Scientist: The site on this bacterial DUF3375 domain-containing protein sets acidic side chains beside hydrophobic ones and exposed loop backbone. How can a nanobody satisfy such a mixed surface?

The target is: MNFDFATLDLLRQSHPAWRLLRSDHAPLVASFLQRVFIMPNVRVMAQADLAESLEDELFAMRESLGSDVFPKSALEYLNDWASTEKGWLRKFYVQGSDEPYFDLSPPTEKAITWLATLTQRSFVGTESRLLTLFELLKQMSEGSESGPQTRVAELHKRRDEIDREIEQILSGDIPLLDNTALKDRFQQITQLARELLSDFREVEHNF

The starting nanobody, numbered sequentially rather than by an antibody scheme, is: EVQLVESGGGLVQAGGSLRLSCVASGIISRKHAMAWYRQPPGNERDWVATIYRDITNYADSVKGRFTVSRDNAKNTLYLQMNSLEPEDTATYYCWDRKYNIWGQGTLVTVSS

The two are predicted to dock like this:
């Protein structure tokens, strides 16, 4: 595998999330789908309800930006976004009903969620912040009498002590420290934290 | 204008139950997605549960303990909260997506 040019060029051409992010209408698509599906955690919507909501959004956009900005009807946009070329929505029918429904595709939700991180302070954590997050998550399963702020302060104190010990070792009070073992441990912790965060995003989508 | 008014909050021991109500002054219908959020003291407002038509969704922290429901004839959204834990202490708000309005909130305190 294959974080190489050829793989990325294929994704750029075919992956729905990449197509969304490069679309001229991405601001409309992302903001609307965020408000309607993601913010309220609504997994599916009936076509009639979704189209009504998009008509209201299009009306507001046309008043603000000009009457020709988004010329298609809401239903035409929804069907376009659900097309095989776009794949941002999925259109389906439920048992016992002629009424079509839409849900948000997983790649689209991930792209919109990532866009939301750009409008917030980025997670500029060092490995120390990742370790703190991991320890806090671990303690959640064990329970705690202390409030969250006290627990975070205790974790920061432990982190600072570890950092000081590392600096003392590196600065010249060296027992023969095996840097390979330390680097391997950091790499394992970093990998676990990334996998845990990815798993949380997958669980959020599936529920 | 349409308003949402929550009620049913109060003090309860851990393991206890409460039922919250949110009454709308206007008509609500199946096309209204309605949701409960909560704001623990000193924290951000967190999503709890949503109902849209007959479909319900819950935050992981409350699944199996809380049940959202509504009675459109009474313009009322409910949240049945069972097996309450101290971490459930918060002001609970209802929200209606169609009207894009929030209630004033009802305080729930769970003591250990």
């Amino acid at each position: 595998m294959n974080f190489d040019f050829a793989t990325l060029d294929l994704l750029r051409q075919s992956h729905p999330a990449w197509r969304l992010l490069r679309s001229d209408h991405a601001p409309l698509v992302a903001s609307f789908l965020q408000r309607v599906f993601i913010m309220p955690n609504v997994r599916v919507m009936a076509q009639a309800d979704l189209a009504e909501s998009l008509e209201d959004e299009l009306f507001a956009m046309r008043e603000s930006l000009g009457s020709d900005v988004f010329p298609k009807s809401a239903l035409e946009y929804l069907n376009d976004w659900a097309s095989t070329e776009k794949g941002w929505l999925r259109k389906f029918y439920v048992q016992g009903s002629d009424e079509p429904y839409f849900d948000l595709s997983p790649p689209t939700e991930k792209a919109i969620t990532w866009l939301a991180t750009l409008t917030q302070r980025s997670f500029v954590g060092t490995e120390s912040r990742l370790l703190t997050l991991f320890e806090l998550l671990k303690q959640m399963s064990e329970g705690s009498e202390s409030g969250p702020q006290t627990r975070v302060a205790e974790l920061h104190k432990r982190r600072d002590e570890i950092d000081r010990e590392i600096e003392q070792i590196l600065s010249g009070d060296i027992p023969l420290l095996d840097n390979t073992a330390l680097k391997d441990r950091f790499q394992q912790i970093t990998q676990l934290a990334r996998e845990l965060l990815s798993d949380f995003r997958e669980v959020e989508h599936n529920f | 204008e349409v308003q949402l008014v929550e009620s049913g909050g109060g003090l309860v021991q851990a393991g206890g139950s409460l039922r919250l109500s949110c009454v709308a002054s206007g008509i609500i219908s199946r096309k209204h997605a309605m949701a409960w959020y909560r704001q623990p003291p000193g924290n951000e407002r967190d999503w709890v549960a949503t109902i849209y038509r007959d479909i319900t969704n819950y935050a992981d922290s409350v699944k199996g303990r809380f049940t959202v429901s509504r009675d459109n004839a009474k313009n009322t959204l409910y949240l049945q909260m069972n097996s309450l834990e101290p971490e459930d202490t918060a002001t609970y708000y209802c929200w209606d997506r169609k009207y894009n309005i929030w209630g004033q909130g009802t305080l729930v305190t769970v003591s250990s």

Colleague: We can compare each design with its parent, the best design up to that point. All the structures and binding effects are computed, and none is measured.

Scientist: What does Tyr52→His do in the binder's CDR2?

Colleague: Predicted binding is greatly reduced. Tyr52 lies against the target's Val42, Met45 and Asp49, and hydrogen-bonds to Asp49 and the Ala46 backbone. Histidine is shorter and probably cannot reproduce that combination, though the design has no reliable pose to inspect. The parent stays.

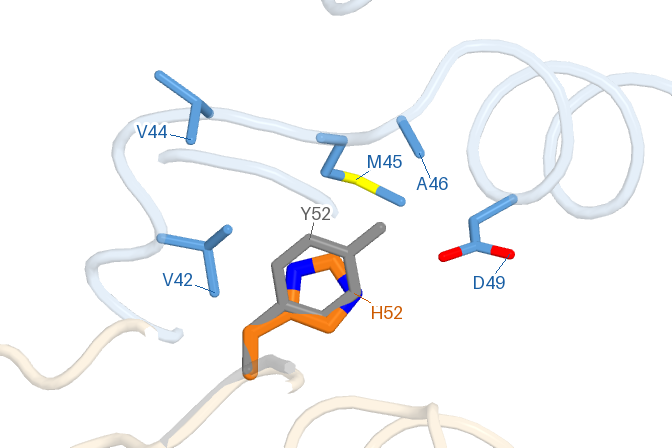
Tyr52→His is overlaid on the parent's pose near target Val42, Met45, Ala46 and Asp49, with the old side chain gray, the new one orange and target residues blue. In every panel, a dashed line is a polar contact in that particular model; only those that persist from model to model count as bonds in the text.

Scientist: And Tyr52→Phe?

Colleague: The predicted effect is strongly negative, with no trustworthy placement of the binder. Phenylalanine keeps the ring and lacks only the hydroxyl, which suggests that the tyrosine's hydrogen bonding matters. The change is dropped.

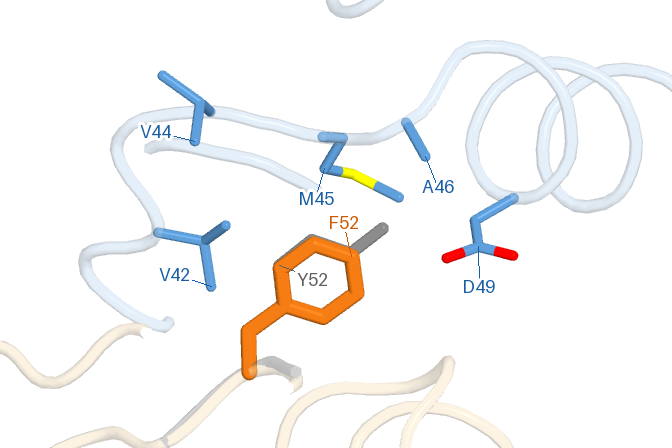
Tyr52→Phe is overlaid on the parent's pose near target Val42, Met45, Ala46 and Asp49.

Scientist: What about Lys98→Arg in CDR3?

Colleague: Predicted binding is improved. The lysine forms a salt bridge with the target's Glu52. Arginine keeps it, rests against that glutamate and also pairs with Asp56, probably because its broad guanidinium group can span acids a helical turn apart. The binder's Thr50 also gains contact with target Val42. This becomes the parent.

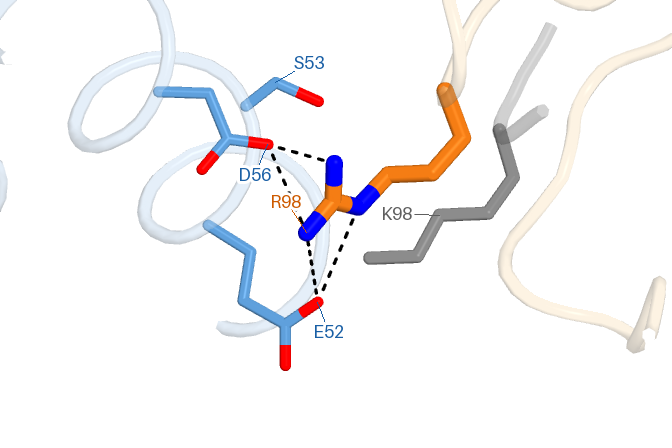
Lys98→Arg is shown with target Glu52, Ser53 and Asp56.

Scientist: How does Tyr52→Phe fare with Arg98 in place?

Colleague: Predicted binding is again sharply reduced, and the pose is uncertain. The added salt bridge apparently cannot make up for the hydrogen bonds to target Ala46 and Asp49, so tyrosine stays.

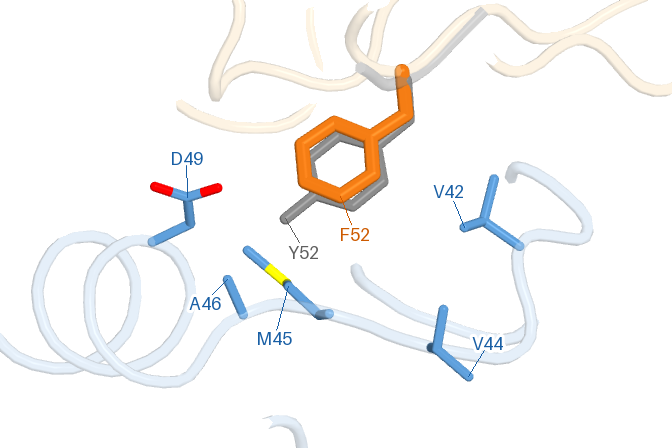
Tyr52→Phe is superimposed on the parent's pose beside target Met45, Ala46 and Asp49.

Scientist: Suppose the change is Tyr52→Leu.

Colleague: That has a large negative predicted effect and is set aside. Leucine could in principle suit the target's Val42 and Met45, but offers neither a flat ring nor a polar tip for Asp49. No dependable pose emerges to check that reasoning.

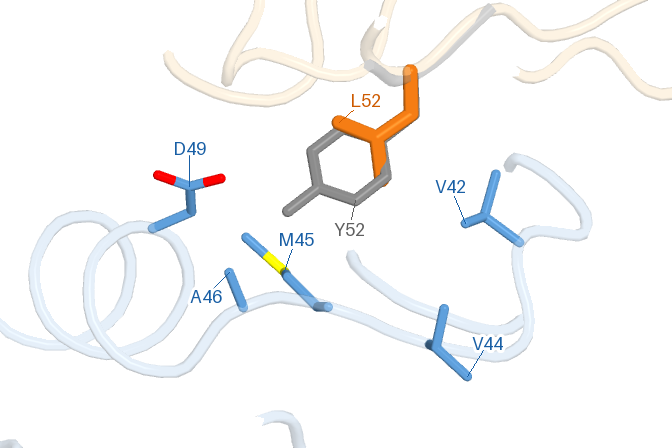
Tyr52→Leu is overlaid on the parent's pose near target Val42, Met45 and Asp49.

Scientist: And a polar side chain, with Tyr52→Asn?

Colleague: Predicted binding is much reduced, and the binder's position is unresolved. Asparagine can form hydrogen bonds, but is probably too short to reach the tyrosine's partners or cover the hydrophobic patch. The parent is retained.

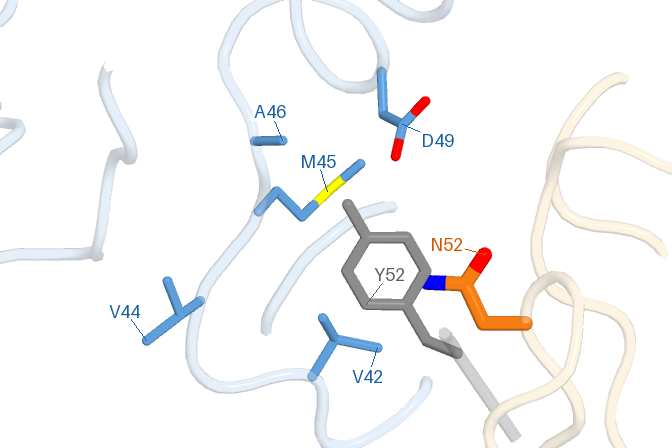
Tyr52→Asn is shown with target Val42, Met45, Ala46 and Asp49.

Scientist: What happens with Lys31→Arg in CDR1?

Colleague: The predicted effect is positive. In the parent, Lys31 touches the target's Asp49 and Glu52 but forms a salt bridge only with Glu52. Arginine pairs with both, which plausibly outweighs the loss of a hydrogen bond between binder Arg53 and target Tyr101. The new parent carries Arg31 and Arg98.

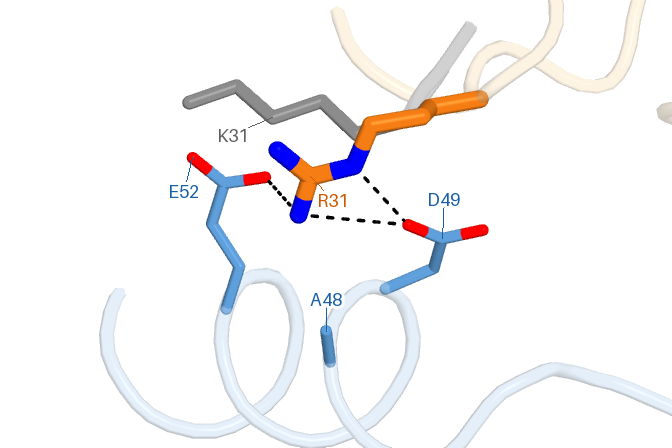
Lys31→Arg is shown with target Ala48, Asp49 and Glu52.

Scientist: How about Thr50→Asp in CDR2?

Colleague: Predicted binding is heavily reduced, so threonine stays. It hydrogen-bonds to the backbone of target Pro40 and nestles against Pro40 and Val42. Aspartate yields no credible pose, perhaps because it brings a charge into nonpolar surroundings and cannot donate a hydrogen bond to a backbone carbonyl.

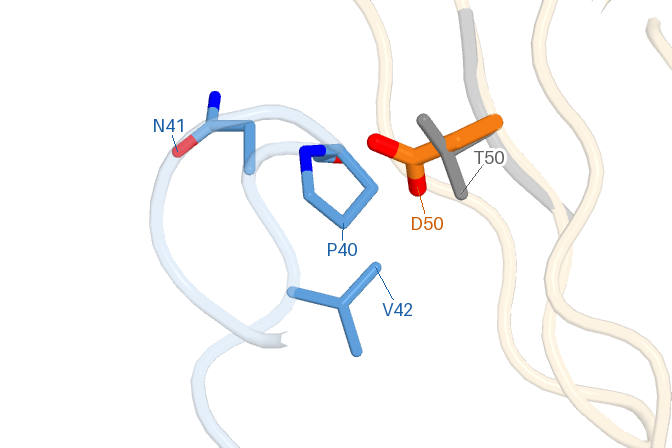
Thr50→Asp is overlaid on the parent's pose near target Pro40, Asn41 and Val42.

Scientist: In the same loop, what does Arg53→Met do?

Colleague: Its predicted effect is strongly negative. Arg53 forms salt bridges with the target's Asp49 and Glu99. Methionine is long but neutral, so it would leave those acids without this partner. The complex cannot be modelled reliably, and the change is discarded.

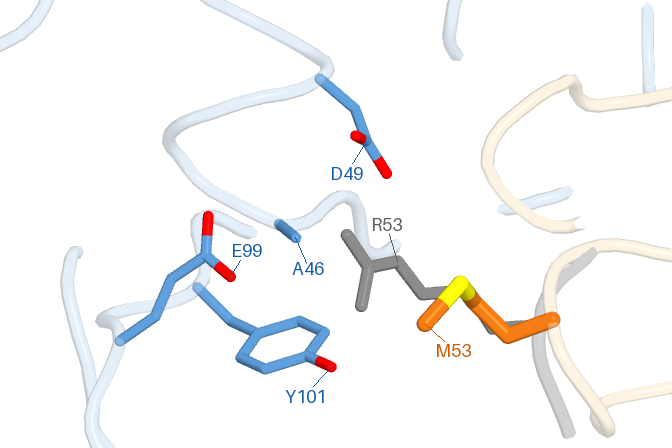
Arg53→Met is overlaid on the parent's pose near target Asp49, Glu99 and Tyr101.

Scientist: What about Arg98→Gln in CDR3?

Colleague: Predicted binding is reduced. Glutamine hydrogen-bonds to the target's Ser53 but gives up the salt bridges to Glu52 and Asp56. A neutral polar contact seems a poor exchange for charge pairing here, and Arg98 is kept.

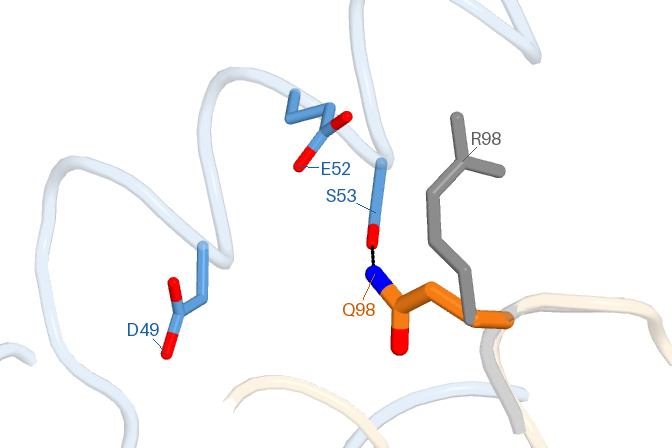
Arg98→Gln is shown near target Asp49, Glu52 and Ser53, with the parent overlaid on the new pose.

Scientist: And Asn57→Phe in CDR2?

Colleague: The predicted effect is negative. Asn57 hydrogen-bonds to the backbone of target Asn41, whereas phenylalanine leans on Val42 instead. The hydrophobic contact apparently does not repay the lost bond, so asparagine remains.

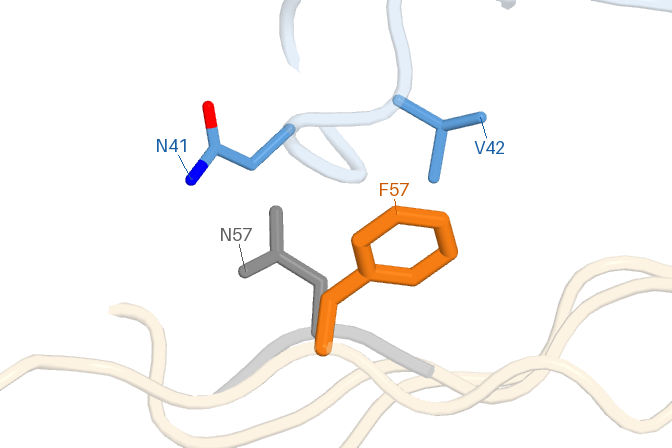
Asn57→Phe is shown with target Asn41 and Val42.

Scientist: What does Tyr52→Phe do alongside both Arg31 and Arg98?

Colleague: Predicted binding is once more greatly reduced, with no settled pose. Even with Arg31 also engaging target Asp49, the hydroxyl seems to be needed. Tyr52 is kept.

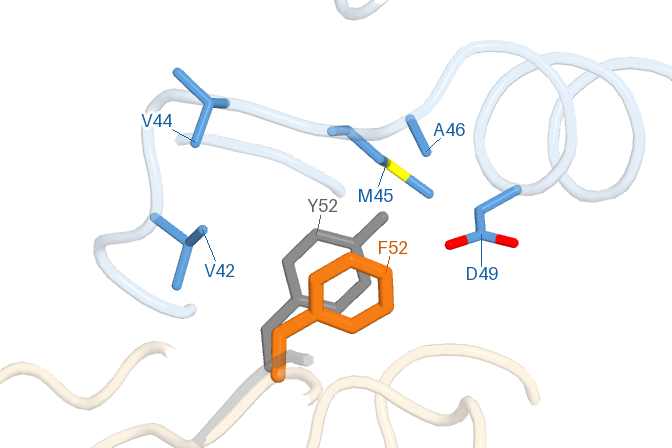
Tyr52→Phe is laid over the parent's pose beside target Val42, Ala46 and Asp49.

Scientist: How does Arg53→Ser fare?

Colleague: The predicted effect is large and negative, and the parent stands. Serine is polar, but lacks the reach and charge to bridge target Asp49 and Glu99. As with methionine, the pose is unreliable, and the missing positive charge is the likeliest shared cause.

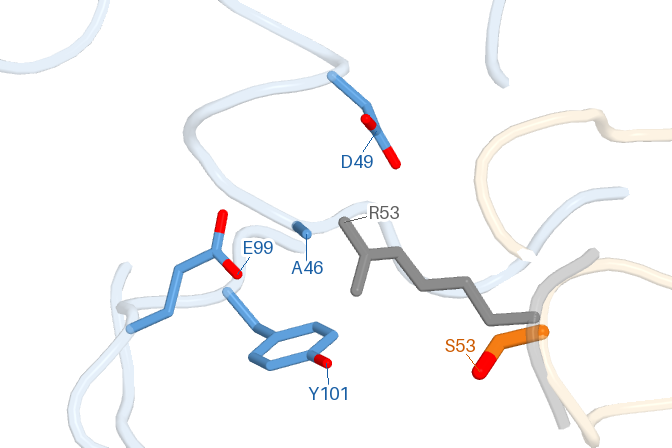
Arg53→Ser is overlaid on the parent's pose near target Asp49, Glu99 and Tyr101.

Scientist: What about Arg97→Met in CDR3?

Colleague: Predicted binding is improved, and this becomes the parent. Arg97 has no salt bridge to the target: it hydrogen-bonds to the Val36 backbone and touches Val36 and Met45. Met97 sits against Arg35 and Val36, and its own backbone hydrogen-bonds to Arg35. A neutral side chain may better suit this hydrophobic, positively charged corner.

The binder also repositions. Its His32 gains a hydrogen bond to target Glu52, and its Trp95 and Asn100 meet Arg35, while Thr50 loses touch with Val42. The benefit may therefore be spread across the interface.

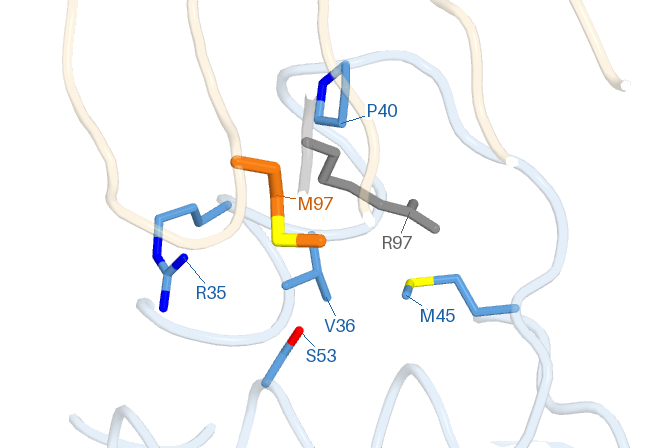
Arg97→Met is shown with target Arg35, Val36 and Met45.

Scientist: And Tyr52→Lys?

Colleague: Predicted binding is greatly reduced. Lysine forms a salt bridge with target Asp49 and still touches Met45, but loses Val42 and the Ala46 hydrogen bond. As the binder shifts, its Ala33 meets Pro40, but His32 loses its bond to Glu52, Tyr37 its packing against Met39, and Arg53 its salt bridge to Glu99. Charge evidently cannot stand in for the tyrosine's fit, and the change is dropped.

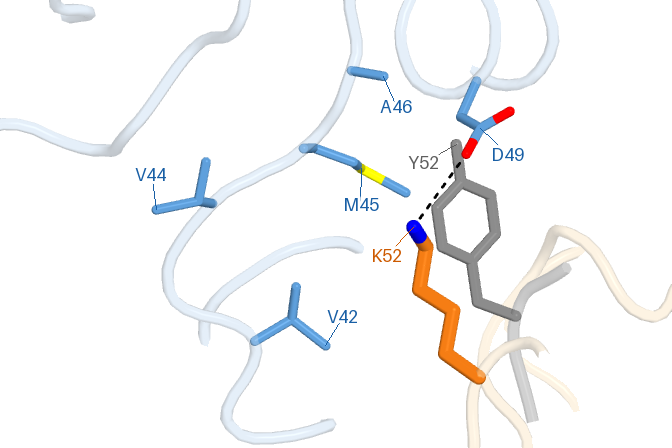
Tyr52→Lys is shown with target Val42, Met45, Ala46 and Asp49.

Scientist: Which design is best overall?

Colleague: The one with Lys31→Arg + Arg97→Met + Lys98→Arg. Its predicted binding is greatly improved over the start, and its interface is modelled with confidence.

Its sequence is: EVQLVESGGGLVQAGGSLRLSCVASGIISRRHAMAWYRQPPGNERDWVATIYRDITNYADSVKGRFTVSRDNAKNTLYLQMNSLEPEDTATYYCWDMRYNIWGQGTLVTVSS

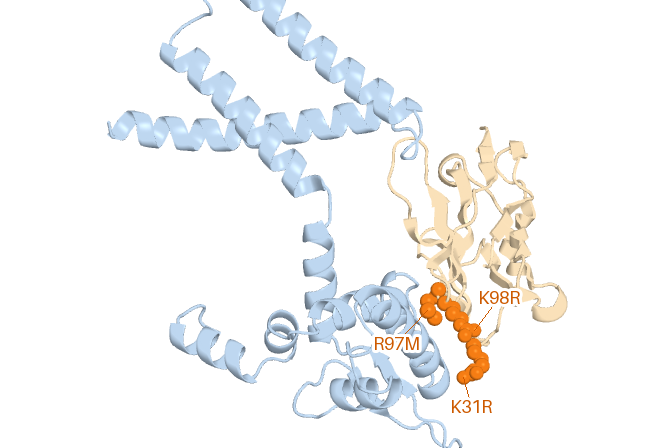
The final complex shows the target in pale blue, the binder in pale orange and the changed side chains as orange spheres.

Scientist: So what does this target want from a binder?

Colleague: The predictions favor tyrosine at binder position 52, combining a ring for the hydrophobic patch with hydrogen bonds to target Ala46 and Asp49. They favor arginines at 31, 53 and 98, each spanning neighboring acids among the target's Asp49, Glu52, Asp56 and Glu99, but neutral methionine at 97, beside its Arg35 and Val36.

Binder Thr50 and Asn57 supply small hydrogen-bonding groups for the target's loop backbone. Tyr37, Trp47, Trp95 and Trp102 cover the area around target Met39 and Pro40, though no change tests them. The predictions argue against replacing Tyr52, removing the charge at 53 or 98, adding an acid at 50, or trading the hydrogen bond at 57 for hydrophobic bulk.